The target is a sulfurtransferase of the TusA family from Wenzhouxiangella.

Target sequence: MKTPPGSPANTDPEFDRQLDVRGQDCPVPALQARRCLDAMTAGQVLEVLATDPLAELDLQILCERLGHELLAARERAGELAIRIRVSGSRRAGAG

Starting nanobody, numbered sequentially along the chain: QVQLQESGGGLVQPGGSLRLSCAASGDISSIYYMGWYRQSPGKQRELVATIYSNGIIYHVYSVKGRFTISRENAKNAWYLQMNSLKPEDTGVYYCHAVTLDFDDSWGQGTQVTVSS

Structure prediction before any mutation:
Amino acid sequence: MKTPPGSPANTDPEFDRQLDVRGQDCPVPALQARRCLDAMTAGQVLEVLATDPLAELDLQILCERLGHELLAARERAGELAIRIRVSGSRRAGAG
Amino acid sequence: QVQLQESGGGLVQPGGSLRLSCAASGDISSIYYMGWYRQSPGKQRELVATIYSNGIIYHVYSVKGRFTISRENAKNAWYLQMNSLKPEDTGVYYCHAVTLDFDDSWGQGTQVTVSS
Repeated sequence: MKTPPGSPANTDPEFDRQLDVRGQDCPVPALQARRCLDAMTAGQVLEVLATDPLAELDLQILCERLGHELLAARERAGELAIRIRVSGSRRAGAG
Repeated sequence: QVQLQESGGGLVQPGGSLRLSCAASGDISSIYYMGWYRQSPGKQRELVATIYSNGIIYHVYSVKGRFTISRENAKNAWYLQMNSLKPEDTGVYYCHAVTLDFDDSWGQGTQVTVSS
């Protein structure tokens, strides 16, 4: 037994909400992700499931612009799982 | 805030051509992505073609080779050249813009009718 019971299931953070946008073309994954993130509480984690390879680029841009933290992006069997931590503050112009 | 206005729709016979235009105003420097969508009667709005600020273009399979999206930076305008039009292309065509903050805006739509 190489993995003790106390080990995390993986090295990525847990998530609080999952958005499934597999099969959706850009820019839909990032648009839907923004709506989810805007409704979530600071510190919560959104996992986005996507199949369009450009979704990761869009989500990187979204996180940079809005001040959210892109925690992880993983690919498995042609599907992307991307985790984002919600920030309590927005970049530029939010007041 | 970005405002969009479509033009160029109309009635055309099968096999004909139309060029749709989308004029953008407001905070246009923030536009990251521009797309054309269409809505046929009784159906949901569907993507037709997209163009990103970096020049990447997509056309859905049903219009590939017949429709061409393009951008004219000097006029803050985007175009959809529609050739070899078919009755199934009939619908309201909408211009769609997405900013770098992933806010979006829609035009009011322009009617395209392909009928003999």

All structures here are computed, and so is every judgement of whether a mutation helps, harms or preserves binding.

## Trial 1: His96Tyr

The binder's His96, at the base of CDR3, only grazes the target's Leu31. With tyrosine there, the nanobody is predicted to bind more weakly, and the starting design remains the running best. No reliable pose emerges, so the contacts offer no explanation.

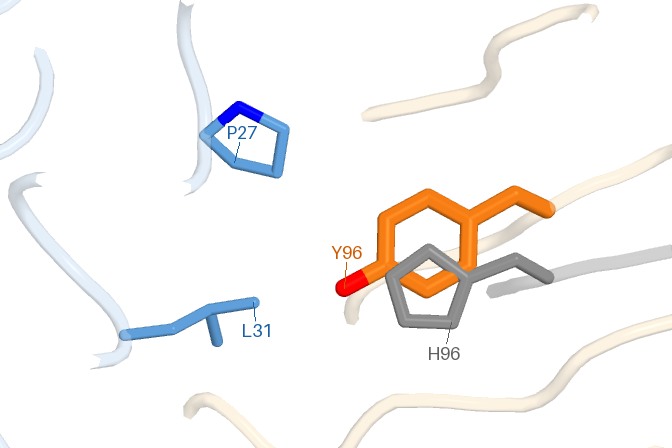
His96Tyr near the target's Pro27 and Leu31, with the old side chain gray, the new one orange and target residues blue. The close-ups each come from a single predicted structure, whose polar contacts are dashed; the text goes by what most predictions agree on, which may be fewer bonds.

## Trial 2: Asp101Tyr

Asp101 in CDR3 forms a salt bridge with the target's Arg65 and a backbone hydrogen bond to Arg34. The modelled interface improves greatly with tyrosine, and this becomes the running best. The backbone bond survives, while the ring lies against the target's Arg65, Leu66, Gly93 and Ala94. Covering this surface, including the greasy part of the arginine, is probably worth more than an exposed ion pair.

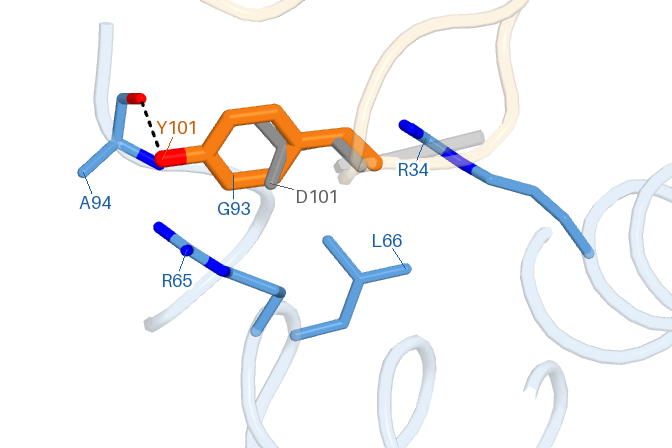
Asp101Tyr with the target's Arg34, Arg65, Leu66, Gly93 and Ala94.

## Trial 3: Leu100Asp

Leu100, also in CDR3, rests against the target's Arg65. Aspartate is predicted to be neutral and is not kept. It preserves the contact and adds a salt bridge, while the binder's Tyr101 reaches the target's Ala92. The new ion pair may only repay the cost of stripping water from the charges.

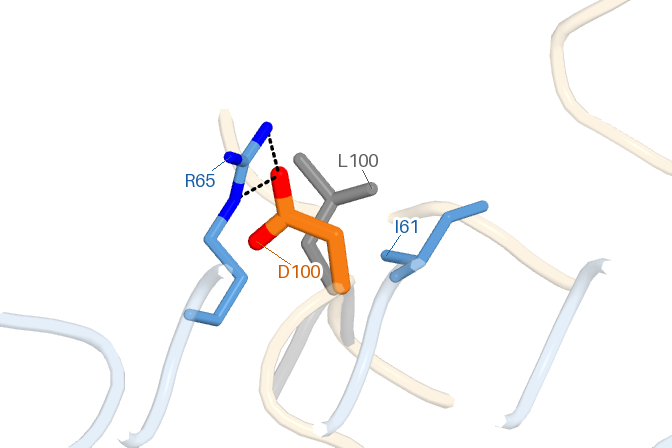
Leu100Asp with the target's Ile61 and Arg65.

## Trial 4: Tyr32Glu + Val98Tyr

Tyr32 in CDR1 leans on the target's Ile61, and Val98 in CDR3 sits against Pro27 and Leu31. The double mutant is far inferior by the score and is dropped. It has no dependable pose. A ring may crowd the valine's site, or glutamate may repel the target's nearby Asp58, but the two effects cannot be separated.

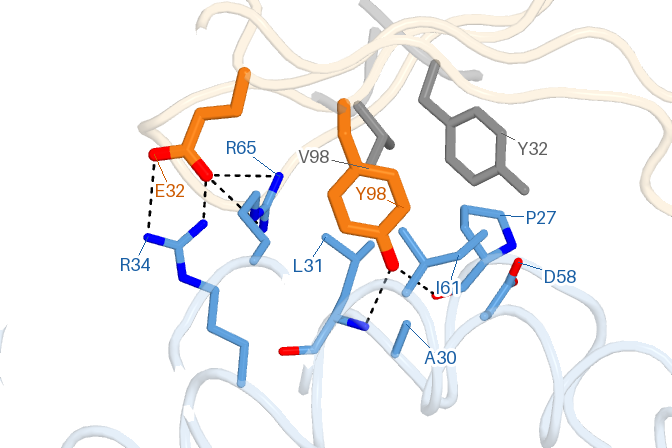
Tyr32Glu + Val98Tyr with the target's Pro27, Ala30, Leu31, Arg34, Asp58, Ile61 and Arg65.

## Trial 5: Tyr32Ile

Here Tyr32, with its contact to the target's Ile61, changes alone. Predicted binding is about the same, and the running best stands. Isoleucine makes no consistent contact with the target, which suggests that the ring contributes little.

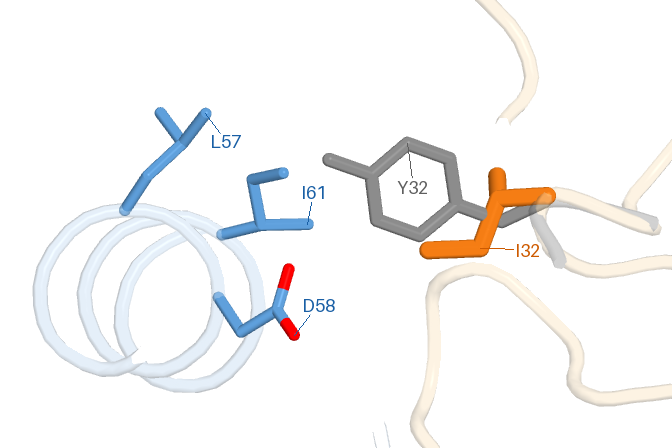
Tyr32Ile with the target's Leu57, Asp58 and Ile61.

## Trial 6: Tyr58Asp + Asp103Met

The binder's Tyr58 in CDR2 touches and hydrogen-bonds to the target's Asp25, while Asp103 in CDR3 pairs with Arg34. Together the mutations are predicted to be strongly deleterious, and neither is kept. The complex cannot be placed with confidence. Putting an acid near Asp25 and removing the partner of Arg34 are both plausible causes.

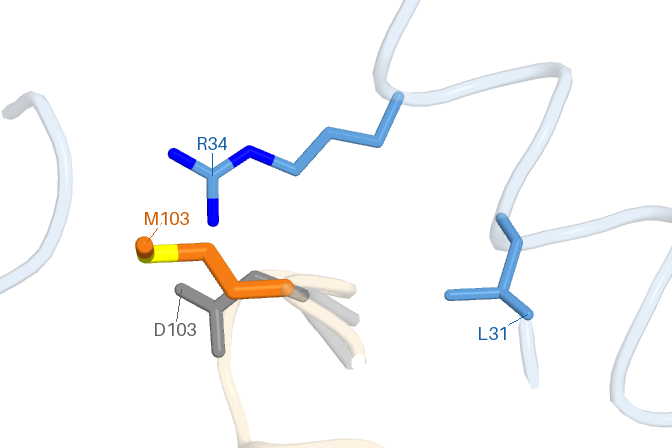
Asp103Met with the target's Leu31 and Arg34, the variant laid onto the earlier design's pose.

## Trial 7: Tyr32Met

Methionine replaces the Tyr32 ring that lies on the target's Ile61. The modelled interface is essentially unchanged, so tyrosine stays. Met32 just brushes the target's Asp58 and Ile61. Elsewhere, the binder's Tyr58 gains contact with Leu54, and Leu100 loses Arg65. Position 32 again looks peripheral, at least for uncharged side chains.

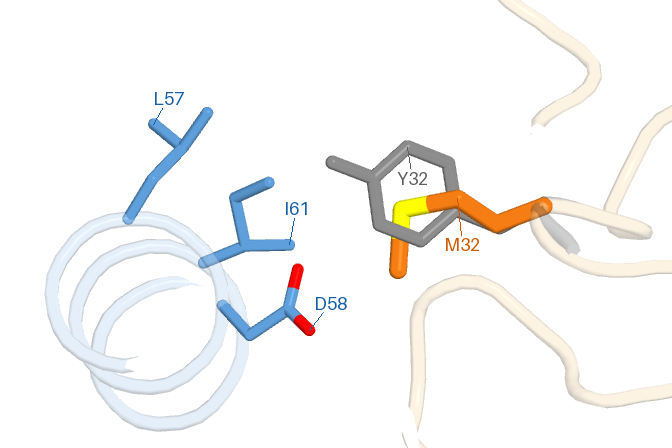
Tyr32Met with the target's Leu57, Asp58 and Ile61.

## Trial 8: Tyr32Lys + Leu100Arg

Tyr32 and Leu100 contact the target's Ile61 and Arg65, respectively. This variant is predicted to bind much more weakly and is set aside. Lys32 hardly reaches the target's Asp58 and Ile61, and Arg100 brings a positive charge close to Arg65. Repulsion there is a reasonable suspect, although the lysine may share the blame.

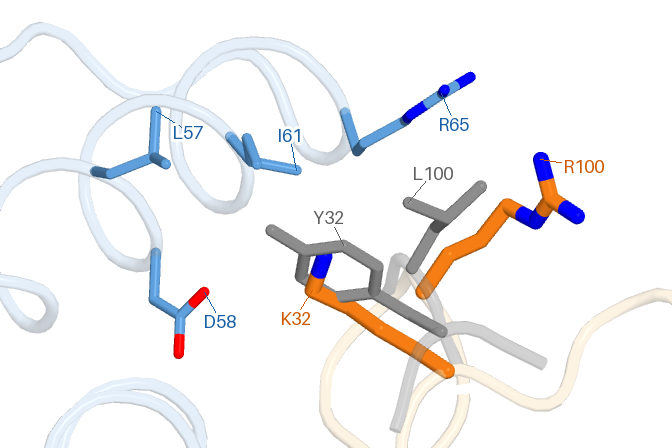
Tyr32Lys + Leu100Arg with the target's Leu57, Asp58, Ile61 and Arg65.

## Trial 9: Tyr33Val

Tyr33 in CDR1 lies against the target's Cys26, Pro27 and Asp58, and hydrogen-bonds to that aspartate. Valine is superior by the score, and joins Tyr101 in the running best. It keeps only the Pro27 contact, so the contacts do not account for the gain. Perhaps its compact, beta-branched shape suits the space beside the proline.

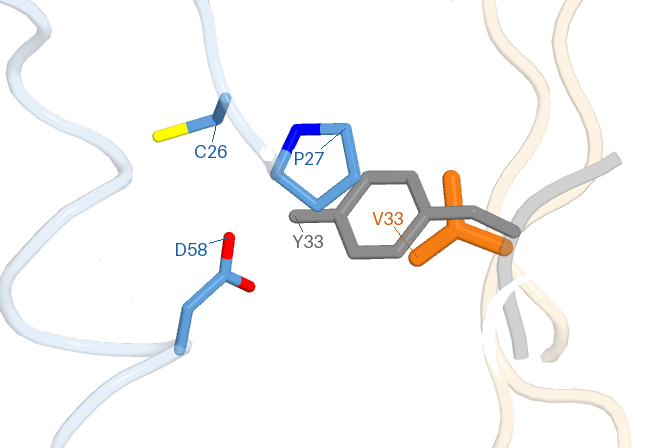
Tyr33Val with the target's Cys26, Pro27 and Asp58.

## Trial 10: Phe102Leu

Phe102 in CDR3 nestles between two target helices, touching Ala30, Leu31 and Arg34 on one and Asp58, Ile61 and Leu62 on the other. With leucine the modelled interface deteriorates sharply, so phenylalanine is retained. Leu102 reaches only the first helix, and the nanobody shifts. Its Leu47 and Thr50 move onto the target's Leu54, and Tyr52 onto Leu57, while Val33 leaves Pro27 and Val98 leaves Leu31. Spanning both helices seems to take the full ring.

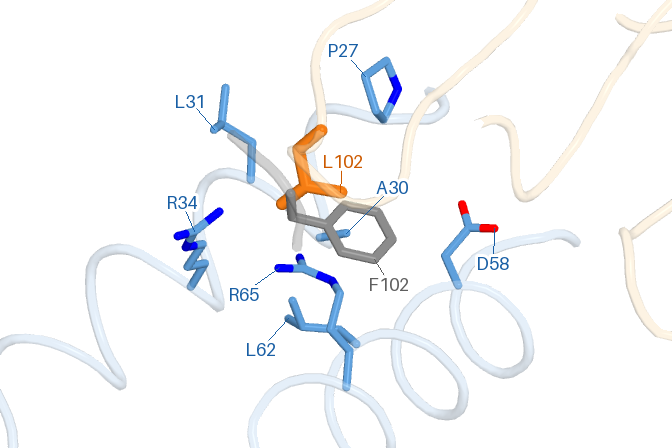
Phe102Leu with the target's Pro27, Ala30, Leu31, Arg34, Asp58, Leu62 and Arg65.

## Trial 11: Asp104Glu

Asp104 in CDR3 touches the target's Leu31. Lengthening it to glutamate is predicted to be neutral, and the running best is unchanged. Glu104 keeps that contact and reaches the target's Arg35 for a salt bridge. The binder's Tyr58 gains contact with Asp25, but Val98 loses Pro27. As in trial 3, an extra ion pair brings no net benefit.

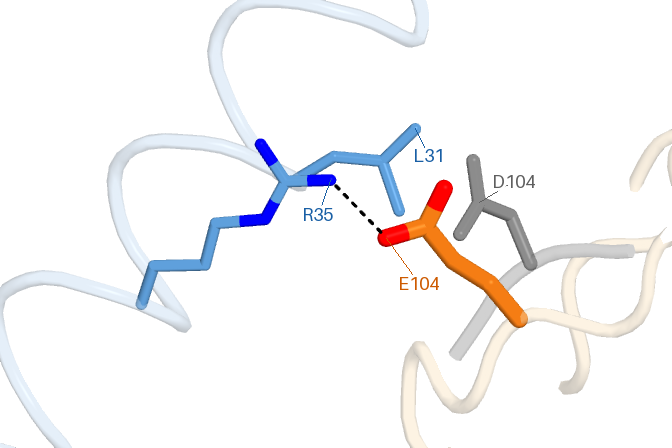
Asp104Glu with the target's Leu31 and Arg35.

## Trial 12: Phe102Ser

Serine takes the place of the Phe102 ring that bridges the two target helices. The mutation is predicted to be severely deleterious and is discarded. Ser102 hydrogen-bonds to the target's Arg34 and Asp38 in a shifted pose, where the binder's Tyr37 takes over Pro27 from Val33 and Tyr52 leaves Leu54. Polar bonds apparently cannot replace the buried ring, which looks like the anchor for the whole orientation.

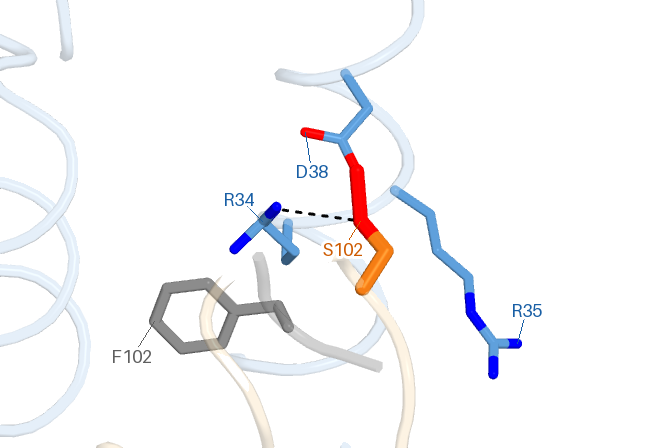
Phe102Ser with the target's Arg34, Arg35 and Asp38, the old binder laid onto the new pose.

## Trial 13: Val98Asp + Leu100Ala

Val98 covers the target's Pro27 and Leu31, and Leu100 meets Arg65. Predicted binding is far weaker for the pair, and both mutations are dropped. No trustworthy pose is found. A charge against that nonpolar patch seems the likelier problem, since position 100 has already tolerated losing its leucine, but alanine is not tested alone.

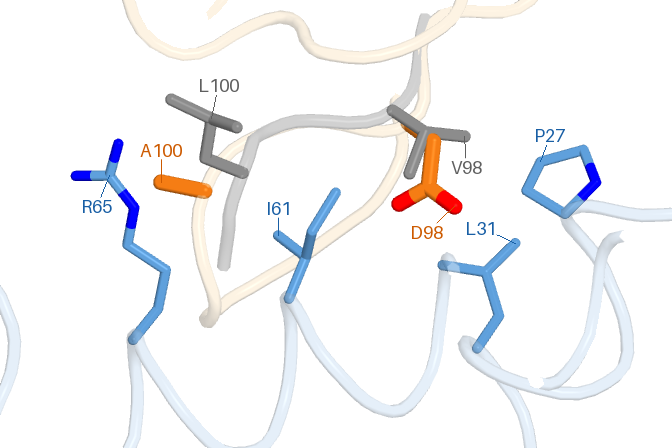
Val98Asp + Leu100Ala with the target's Pro27, Leu31, Ile61 and Arg65, the variant laid onto the earlier design's pose.

## Trial 14: Val98Ile

Isoleucine adds one carbon to Val98, where it meets the target's Pro27 and Leu31. The modelled interface deteriorates markedly, and valine stays. Ile98 keeps both contacts, but the binder's Phe102 loses Leu31. Even this little extra bulk may disturb the seating of the ring.

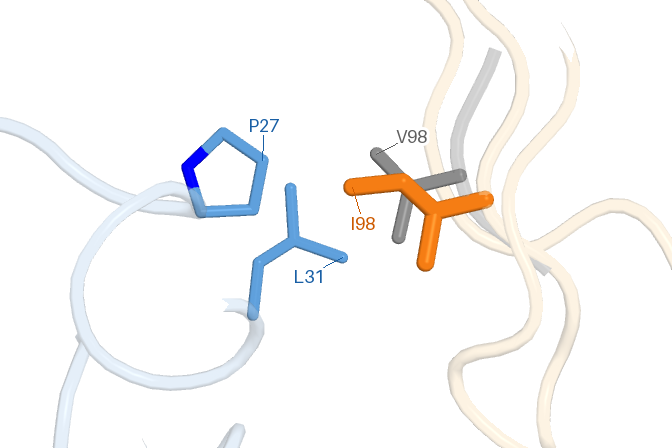
Val98Ile with the target's Pro27 and Leu31.

## Trial 15: Val98Met

Val98, on the same Pro27 and Leu31 patch, now becomes a longer, flexible methionine. This is much inferior by the score and is not carried forward. Met98 holds both contacts, the binder's Tyr58 hydrogen-bonds to Asp25, and the Phe102 backbone bonds to Arg34. Yet Phe102 again loses Leu31, supporting the idea that there is little spare room here.

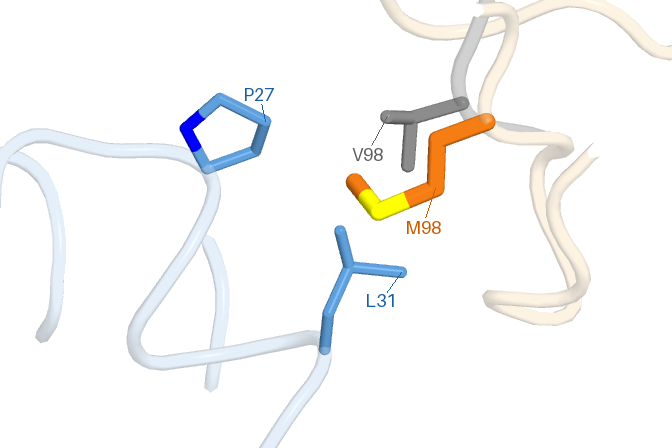
Val98Met with the target's Pro27 and Leu31.

## Trial 16: Val33Leu

Val33 in CDR1 touches only the target's Pro27. The leucine variant is predicted to bind far more weakly, leaving the running best as it is. Leu33 still touches Pro27, so the contacts do not explain the loss. Size alone is an unlikely answer, because the larger tyrosine was accommodated; shape may matter more.

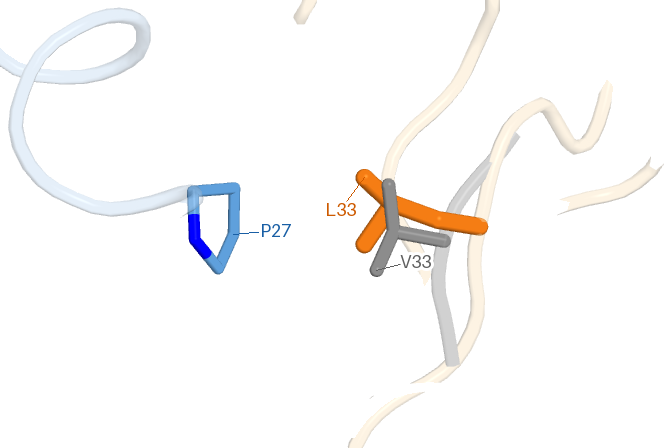
Val33Leu with the target's Pro27.

## Trial 17: Tyr52Glu

Tyr52 in CDR2 rests on the target's Leu54 and hydrogen-bonds to Asp58. Glutamate is predicted to be highly deleterious, and tyrosine remains. The variant finds no convincing pose, plausibly because it removes the cover over Leu54 and brings one carboxylate near another.

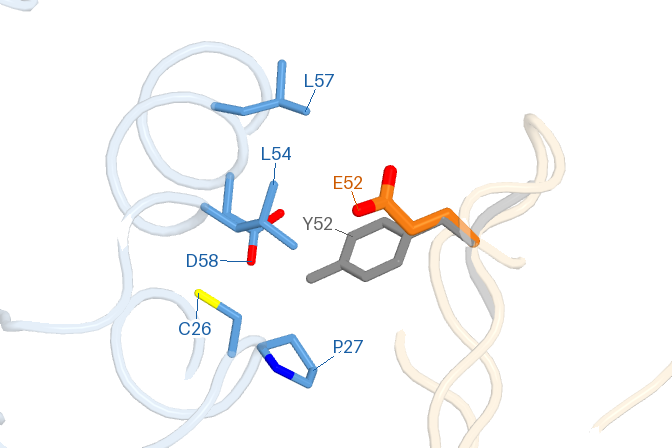
Tyr52Glu with the target's Cys26, Pro27, Leu54, Leu57 and Asp58, the variant laid onto the earlier design's pose.

## Trial 18: Leu100Tyr + Asp103Glu

In CDR3, Leu100 contacts the target's Arg65, and Asp103 forms a salt bridge with Arg34. The double mutant is predicted to bind more tightly and becomes the running best. Tyr100 and Glu103 keep the same partners. The ring may lie better against the arginine, or the longer acid may reach its partner more comfortably, but neither can be credited alone.

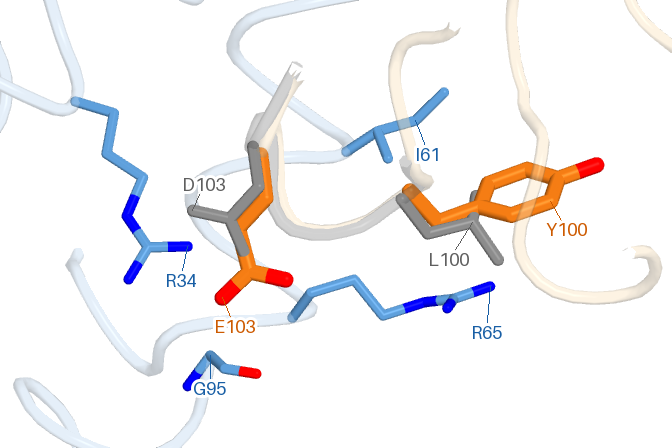
Leu100Tyr + Asp103Glu with the target's Arg34, Ile61, Arg65 and Gly95.

## The overall best design

The best design carries Tyr33Val + Leu100Tyr + Asp101Tyr + Asp103Glu. It is far superior to the start by the score, and its interface is predicted with confidence.

Final sequence: QVQLQESGGGLVQPGGSLRLSCAASGDISSIYVMGWYRQSPGKQRELVATIYSNGIIYHVYSVKGRFTISRENAKNAWYLQMNSLKPEDTGVYYCHAVTYYFEDSWGQGTQVTVSS

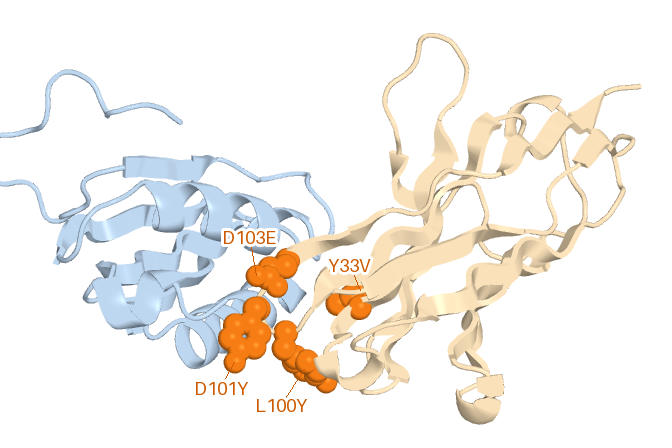
The whole final complex, with the target pale blue, the binder pale orange and the side chains that differ from the start as orange spheres.

## What the predictions favor

The predictions favor an interface built around CDR3. The binder's Phe102 fills the groove between two target helices, and neither leucine nor serine can replace it. Tyr101 covers the target's Arg65 and Leu66 while its backbone holds Arg34. Tyrosine at 100 and glutamate at 103 are favored together, one lying on Arg65 and the other pairing with Arg34.

Against the target's Pro27, the models prefer compact valines at binder positions 33 and 98. Leucine at 33 and isoleucine or methionine at 98 are costly despite being hydrophobic. Tyrosine at 52 is worth keeping over the target's Leu54, whereas position 32 tolerates isoleucine or methionine.

Charge calls for restraint. Added salt bridges from positions 100 and 104 give no predicted gain, and an acid at 52, near the target's Asp58, fares badly. On the weaker evidence of paired mutations, it is also prudent to avoid an acid at binder position 58 or 98, a positive charge facing the target's Arg65, and loss of the acid at 103.